User: Which surface of the sporulation protein YabP does this nanobody cover?

Target: MEHSISLKDRSNLVISGVDHIYSFNDKRVELLTSAGRLIVEGEGLDMNKLNLEESIISVEGTVNSINYAKDKKPEEKFFKKVFK

Starting nanobody: QVQLVESGGGLVQAGGSLRLSCAVSGRSVSLATVGWFRQAPGKEREFVAGIYTISGSTYVADSAKGRFTISRDNAKNSVYLQMDSLKPEDTALYYCAADVMTILGRGGGVTYDNYWGQGTQVTVSS

In silico complex, binder last:
Amino acid sequence: MEHSISLKDRSNLVISGVDHIYSFNDKRVELLTSAGRLIVEGEGLDMNKLNLEESIISVEGTVNSINYAKDKKPEEKFFKKVFK
Amino acid sequence: QVQLVESGGGLVQAGGSLRLSCAVSGRSVSLATVGWFRQAPGKEREFVAGIYTISGSTYVADSAKGRFTISRDNAKNSVYLQMDSLKPEDTALYYCAADVMTILGRGGGVTYDNYWGQGTQVTVSS
């Protein structure tokens, strides 16, 4: 699945190609995407829509940064790590 | 309460095919990362194939790539492992596992809980 982000007015962030949600709170959202690990930082962040049919996550709030981690997508290691 | 039940294992000749099923109850499979694992006697458990929670994208371990396909059927709340071109070294007890996501409300985060099936035996004769 292809990954994309769309940010409107620094406050409406739509993210596609999301594989996994590591964590989220009002200041930080950490996701695994098909393009790797994505970290969003901001204020008053709220994940108000998860569209499983289209694999889309919408985040509202003030967005301060959007960063991709340098490490490769973990692939097999991801699955080995989540299951113990 | 969440339960996983594997089925579809059995005895098959080398070169043959089997389809394993993992039926999930208690929670929607669409909220779960699912993996198939296998363990042969005297060996460590190894990852075979997985499907990501949200995207439903799949990954197959190198030992099974091109021969095994993982899929999800949300209507039947099930995950499948199609195994083709089976080899004697594929003989193992096959487990499904689910890491089920719970969303704790708006801005409240996520939690995950692991569930494992009891396994289904696959035996490939030469």

Advisor: It covers the target's strand around Asp19 to Ile21, a patch including Met47, Leu50 and Leu52, and the C-terminal helical stretch bearing Phe78, Phe79 and Phe83. Numbering is sequential along each chain, not an antibody scheme. All structures and binding effects here are computational predictions, with no experimental measurements behind them.

User: With the starting nanobody as the baseline, what does Y52K do in CDR2?

Advisor: It ranks far worse. The tyrosine lies against the target's Asp19, Leu32, Lys73, Phe78 and Phe79. Lysine forms salt bridges with Asp19 and Glu75 but loses Leu32 and Lys73, and neighbouring backbone hydrogen bonds to the target's Val18 and Asp19 disappear. The ring probably helps position the loop.

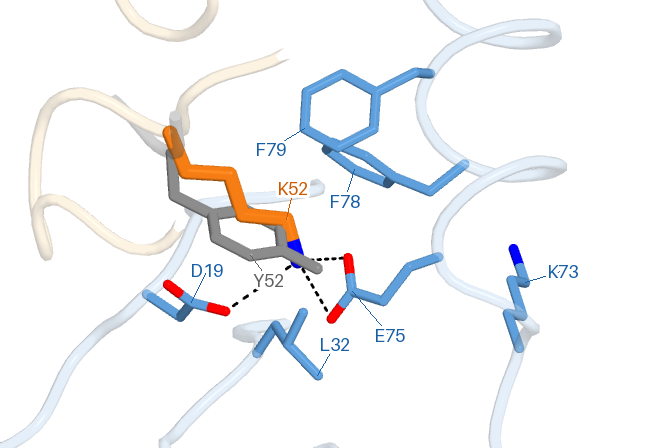
Y52K near the target's Asp19, Glu75, Phe78 and Phe79, with the old side chain gray, the new one orange and target residues blue. Dashes in these pictures mark polar contacts in a single prediction; the text follows the consensus of the predictions, so the two can differ.

User: What about L31M+Y52I+Y59K?

Advisor: This is expected to hurt. Met31 in CDR1 still meets the target's Leu52, and Lys59 in CDR2 adds Phe79. Ile52 trades most of tyrosine's partners for His20 and Pro74, and the same backbone bonds vanish. No substitution can be blamed individually.

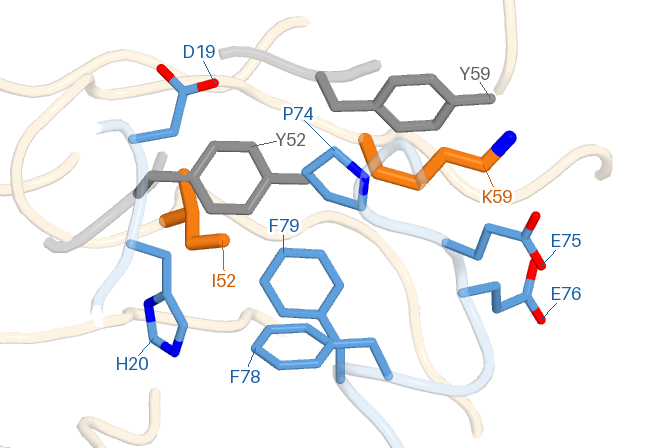
Y52I and Y59K with the target's His20, Pro74, Glu75 and Phe79.

User: And A97F, at the base of CDR3?

Advisor: A much weaker binder is expected. Alanine touches the target's Phe83, whereas phenylalanine meets Val82 instead. The binder's framework Phe47 also loses Glu76 and Lys80, suggesting that the helix is displaced.

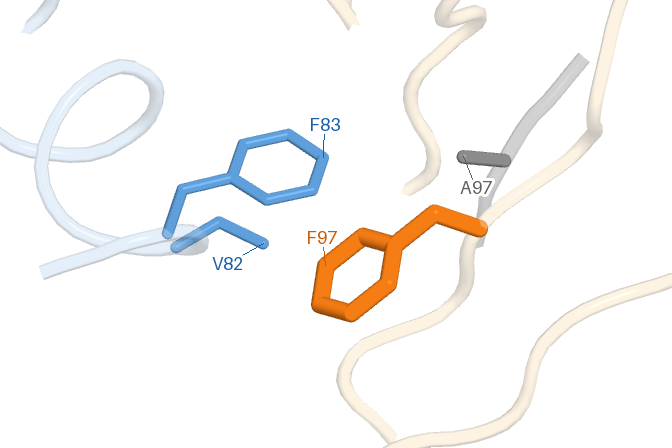
A97F beside the target's Val82 and Phe83.

User: How does A97W compare?

Advisor: It also ranks far below the baseline. Tryptophan reaches the target's Phe78, Phe79 and Val82, but gives up Phe83, and the binder's Phe47 suffers the same losses.

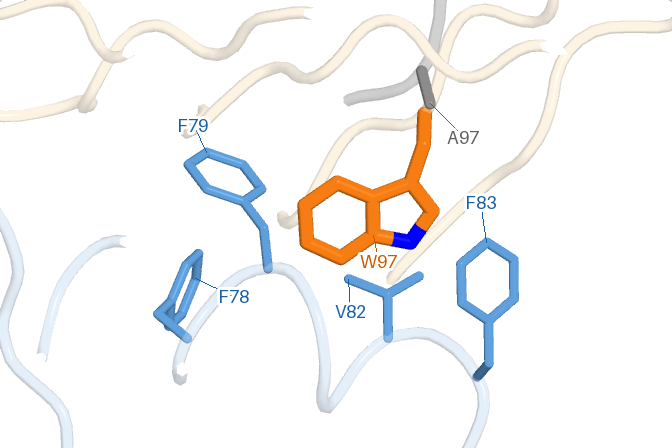
A97W with the target's Phe78, Phe79, Val82 and Phe83.

User: And A97R?

Advisor: It ranks worse. Arginine likewise swaps the target's Phe83 for Val82, and the binder's Asn114 loses Phe83 too. Alanine apparently leaves room for that ring, which larger side chains take away.

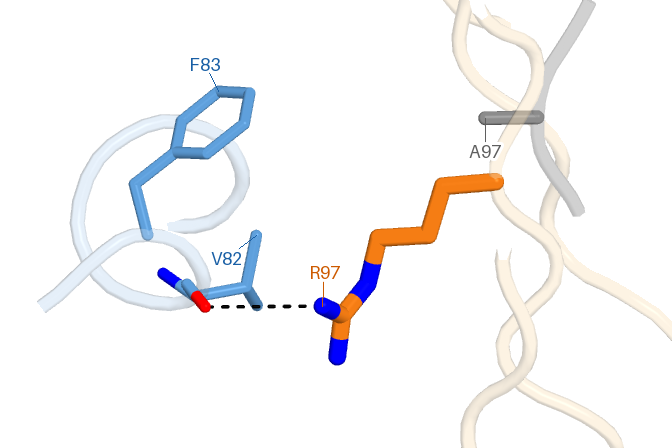
A97R near the target's Val82 and Phe83.

User: What happens with Y52N+S55D+G105N?

Advisor: The combination is expected to hurt badly. No reliable binding arrangement emerges, so the new contacts are unknown. It removes the tyrosine ring and the binder's Ser55 hydroxyl beside the target's Asp19, where another acid could be repelled. Gly105 in CDR3 has no consistent partner to lose.

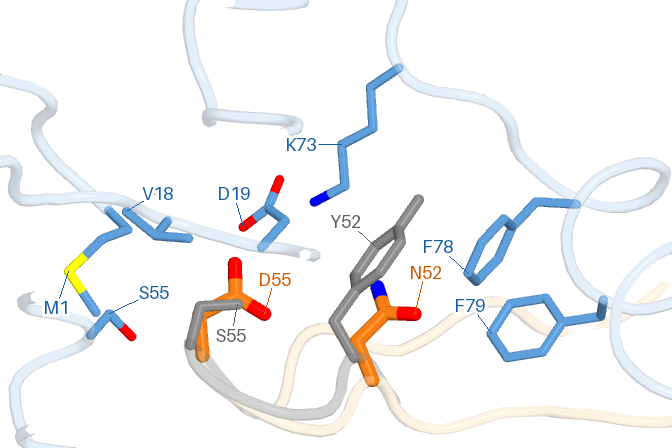
S55D and Y52N near the target's Val18, Asp19, Phe78 and Phe79.

User: What does L31I do?

Advisor: It is expected to weaken binding. Leucine touches the target's Leu52, while isoleucine finds no lasting contact. Branching nearer the backbone may shorten its useful reach.

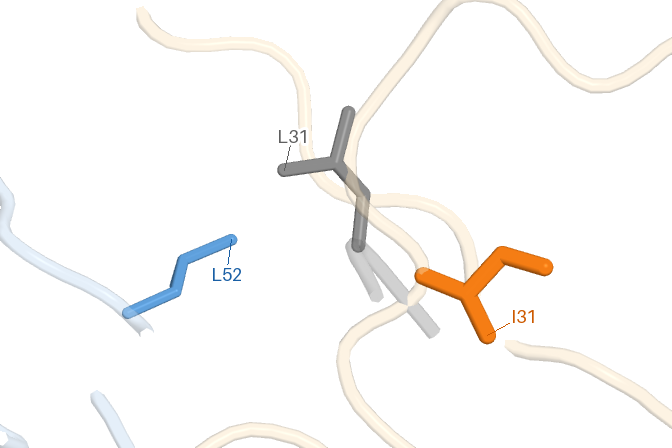
L31I beside the target's Leu52.

User: And T33Y, also in CDR1?

Advisor: That ranks far worse. Threonine sits against the target's Phe79 and Phe83, while with tyrosine the complex cannot be placed reliably. Crowding is a plausible cause.

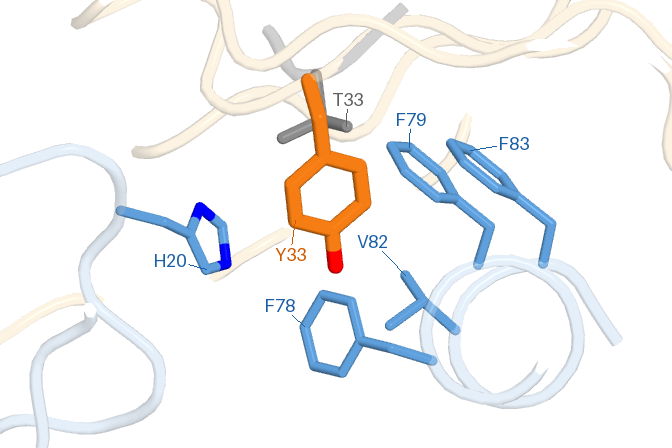
T33Y among the target's Phe78, Phe79 and Phe83.

User: How does A98G+G105A+N114F fare in CDR3?

Advisor: It is expected to be a far weaker binder, and its placement is uncertain. Ala98 only grazes the target's Phe83, but Asn114 hydrogen-bonds to the backbone of Val82 and Lys84, which a phenylalanine side chain cannot do. That may contribute, though the substitutions are not separated.

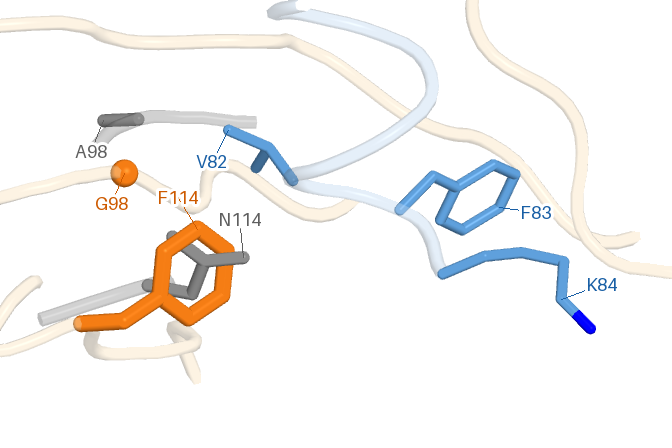
N114F and A98G with the target's Val82, Phe83 and Lys84.

User: What about Y112F in the same loop?

Advisor: It ranks worse. Tyrosine touches the target's His20 and hydrogen-bonds to the Ile21 backbone. Phenylalanine rests against Ile21 and Tyr22 without that bond, and CDR2 loses backbone bonds to the strand. The hydroxyl seems to matter.

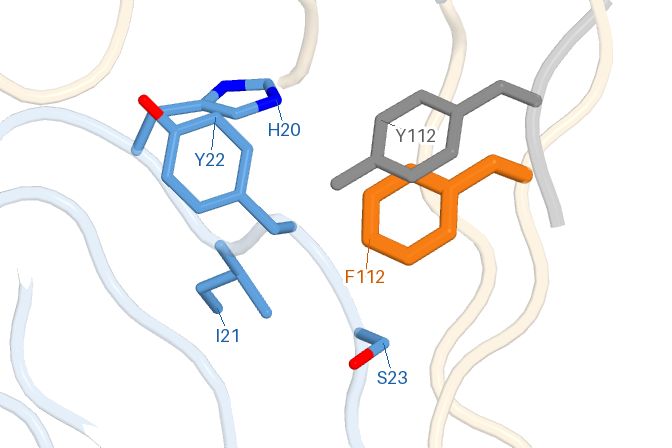
Y112F beside the target's His20, Ile21 and Tyr22.

User: And D99H, also in CDR3?

Advisor: This is expected to help, and becomes the baseline. Histidine keeps aspartate's contact with the target's Phe83 and adds Val82. A ring probably suits these hydrophobic partners better than a carboxylate, even though hydrogen bonds elsewhere to Asp19, Asp46 and Lys84 are lost.

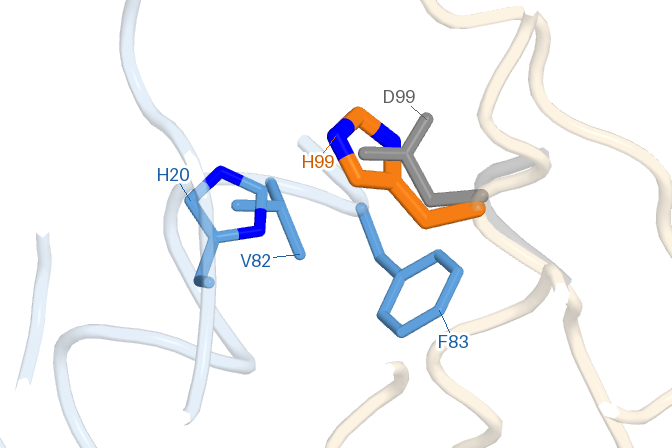
D99H near the target's Val82 and Phe83.

User: What does T53D do in CDR2?

Advisor: A stronger binder is expected, so it joins D99H in the baseline. Threonine only brushes the target's Asp19, whereas aspartate lies against His20 and hydrogen-bonds to it. A carboxylate makes a good acceptor for histidine, which may explain the gain.

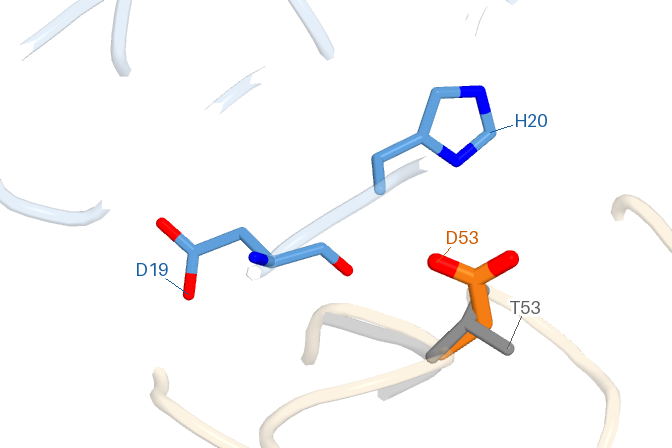
T53D beside the target's Asp19 and His20.

User: And G107D in CDR3?

Advisor: It ranks about the same and is not kept. Glycine skims the target's Phe24 and Asp46. Aspartate approaches more neighbours, including Asn25, but engages none firmly.

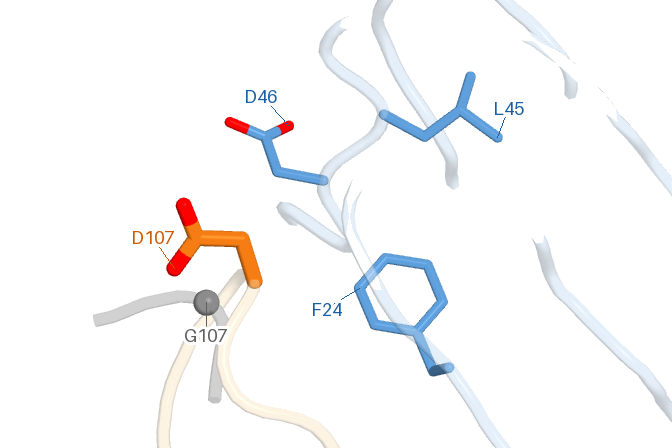
G107D near the target's Phe24, Leu45 and Asp46.

User: What comes of Y52K+S55W+I103L?

Advisor: It ranks far worse. Lys52 pairs with the target's Glu75 but loses Lys73 and Phe79. Trp55 lacks serine's hydrogen bonds to Val18 and Asp19, while position 103 in CDR3 stays marginal. The result echoes Y52K alone, so tryptophan's share is unclear.

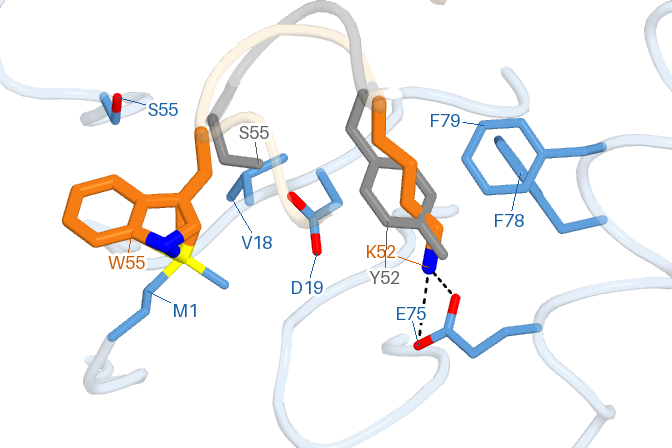
Y52K and S55W with the target's Val18, Asp19, Glu75 and Phe79.

User: And D53S+S57R+G108T?

Advisor: Together they are expected to hurt. Ser53 gives up the bond to the target's His20, and Thr108 in CDR3 stays peripheral. Arg57 in CDR2 gains salt bridges to Asp19 and Glu75, but these apparently cannot offset the losses, which include the binder's Phe47 contacts with Glu76 and Lys80.

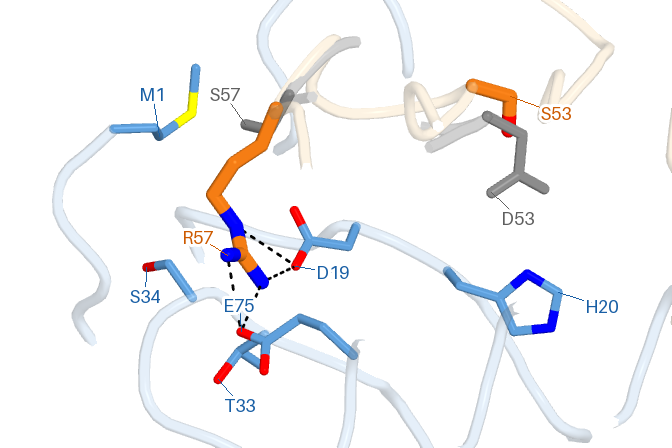
S57R and D53S near the target's Asp19, His20 and Glu75.

User: What about I103L alone?

Advisor: Little change is expected, and the baseline stays. Isoleucine grazes the target's Leu50, and leucine adds only a faint contact with Met47.

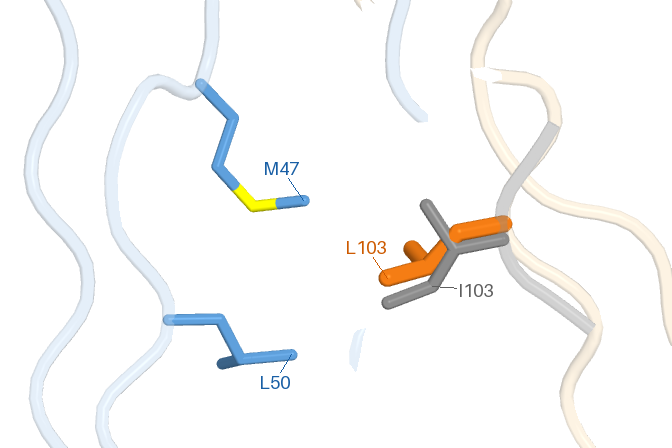
I103L beside the target's Met47 and Leu50.

User: How does T33V+G109D+N114D do?

Advisor: It ranks better, and all three enter the baseline. Val33, similar in size to threonine but nonpolar, keeps the target's Phe78, Phe79 and Phe83 and adds His20. Asp109 in CDR3 meets Asn25. Asp114 trades a bond to the Val82 backbone for one to Lys84, and touches Phe83 and Lys84. The binder's His99 now bonds to the Val82 backbone, and its Trp116 to that of Lys84. This round cannot apportion the credit.

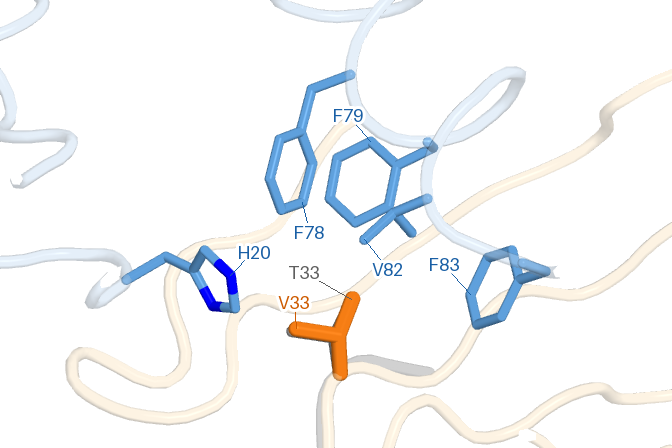
T33V with the target's His20, Phe78, Phe79 and Phe83.

User: And Y112R?

Advisor: It is expected to be a weaker binder. Arginine bonds to the backbone of the target's Ile21 and Tyr22 but loses His20, and the binder's Val33 loses His20 and Phe83. Considering Y112F too, this position seems to need both ring and hydroxyl.

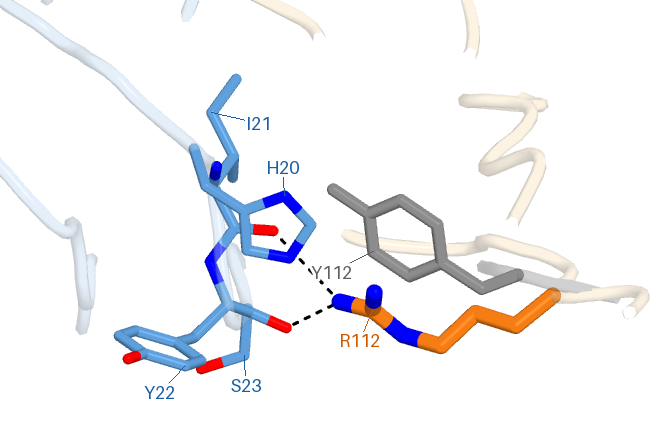
Y112R near the target's His20, Ile21 and Tyr22.

User: What does D114A do?

Advisor: It ranks worse. Alanine keeps the target's Phe83 but loses Lys84, and the binder's Trp116 loses its bond there as well. Aspartate probably helps secure the target's tail, though this does not show that it beats the original asparagine.

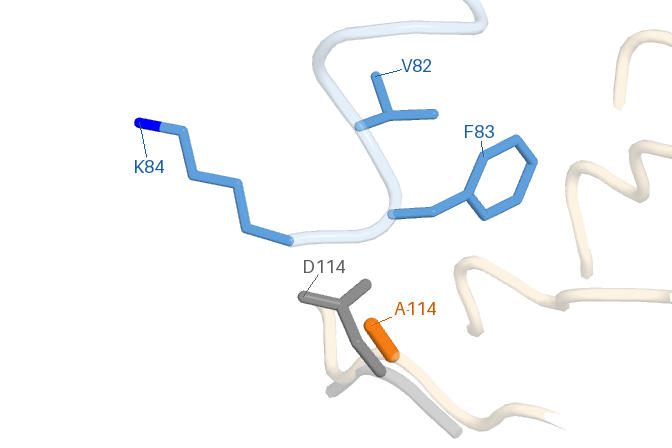
D114A beside the target's Phe83 and Lys84.

User: Which design is best overall?

Advisor: The one carrying T33V+T53D+D99H+G109D+N114D, which ranks far better than the start and has a confidently predicted interface.

Its sequence: QVQLVESGGGLVQAGGSLRLSCAVSGRSVSLAVVGWFRQAPGKEREFVAGIYDISGSTYVADSAKGRFTISRDNAKNSVYLQMDSLKPEDTALYYCAAHVMTILGRGGDVTYDDYWGQGTQVTVSS

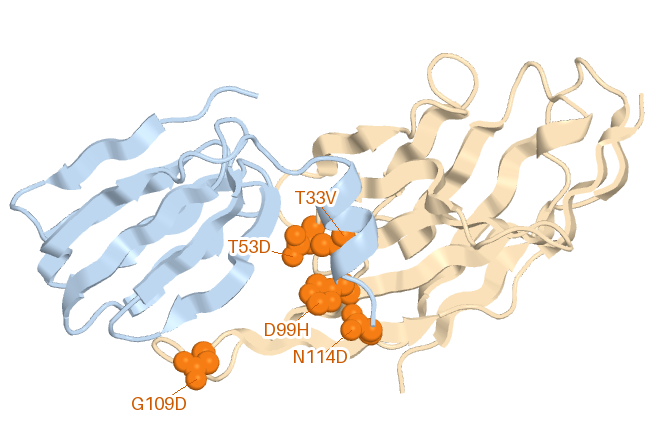
The final complex, with the target pale blue, the binder pale orange and side chains that differ from the start as orange spheres.

User: So what does this target want from a binder?

Advisor: The predictions favor holding the strand and the helical tail together. Along the strand, the binder's Ile54 and Ser55 pair with the target's backbone at Asp19 and Val18, Asp53 hydrogen-bonds to His20, and Tyr112 supplies a ring for His20 and a hydroxyl for the Ile21 backbone. Tyr52 bridges the strand and the target's Phe78 and Phe79.

Around the target's Phe83, they favor compact binder residues at 33 and 97, histidine at 99, the framework aromatics Phe37 and Trp116, and a polar residue such as aspartate at 114 to meet Lys84. The binder's Phe47 and Tyr59 cover the helix near Phe79.

They argue against bulk at 33 or 97, replacing either Tyr52 or Tyr112, and trading close packing for salt bridges. The changes tried at the peripheral binder positions 103 and 107 make little predicted difference.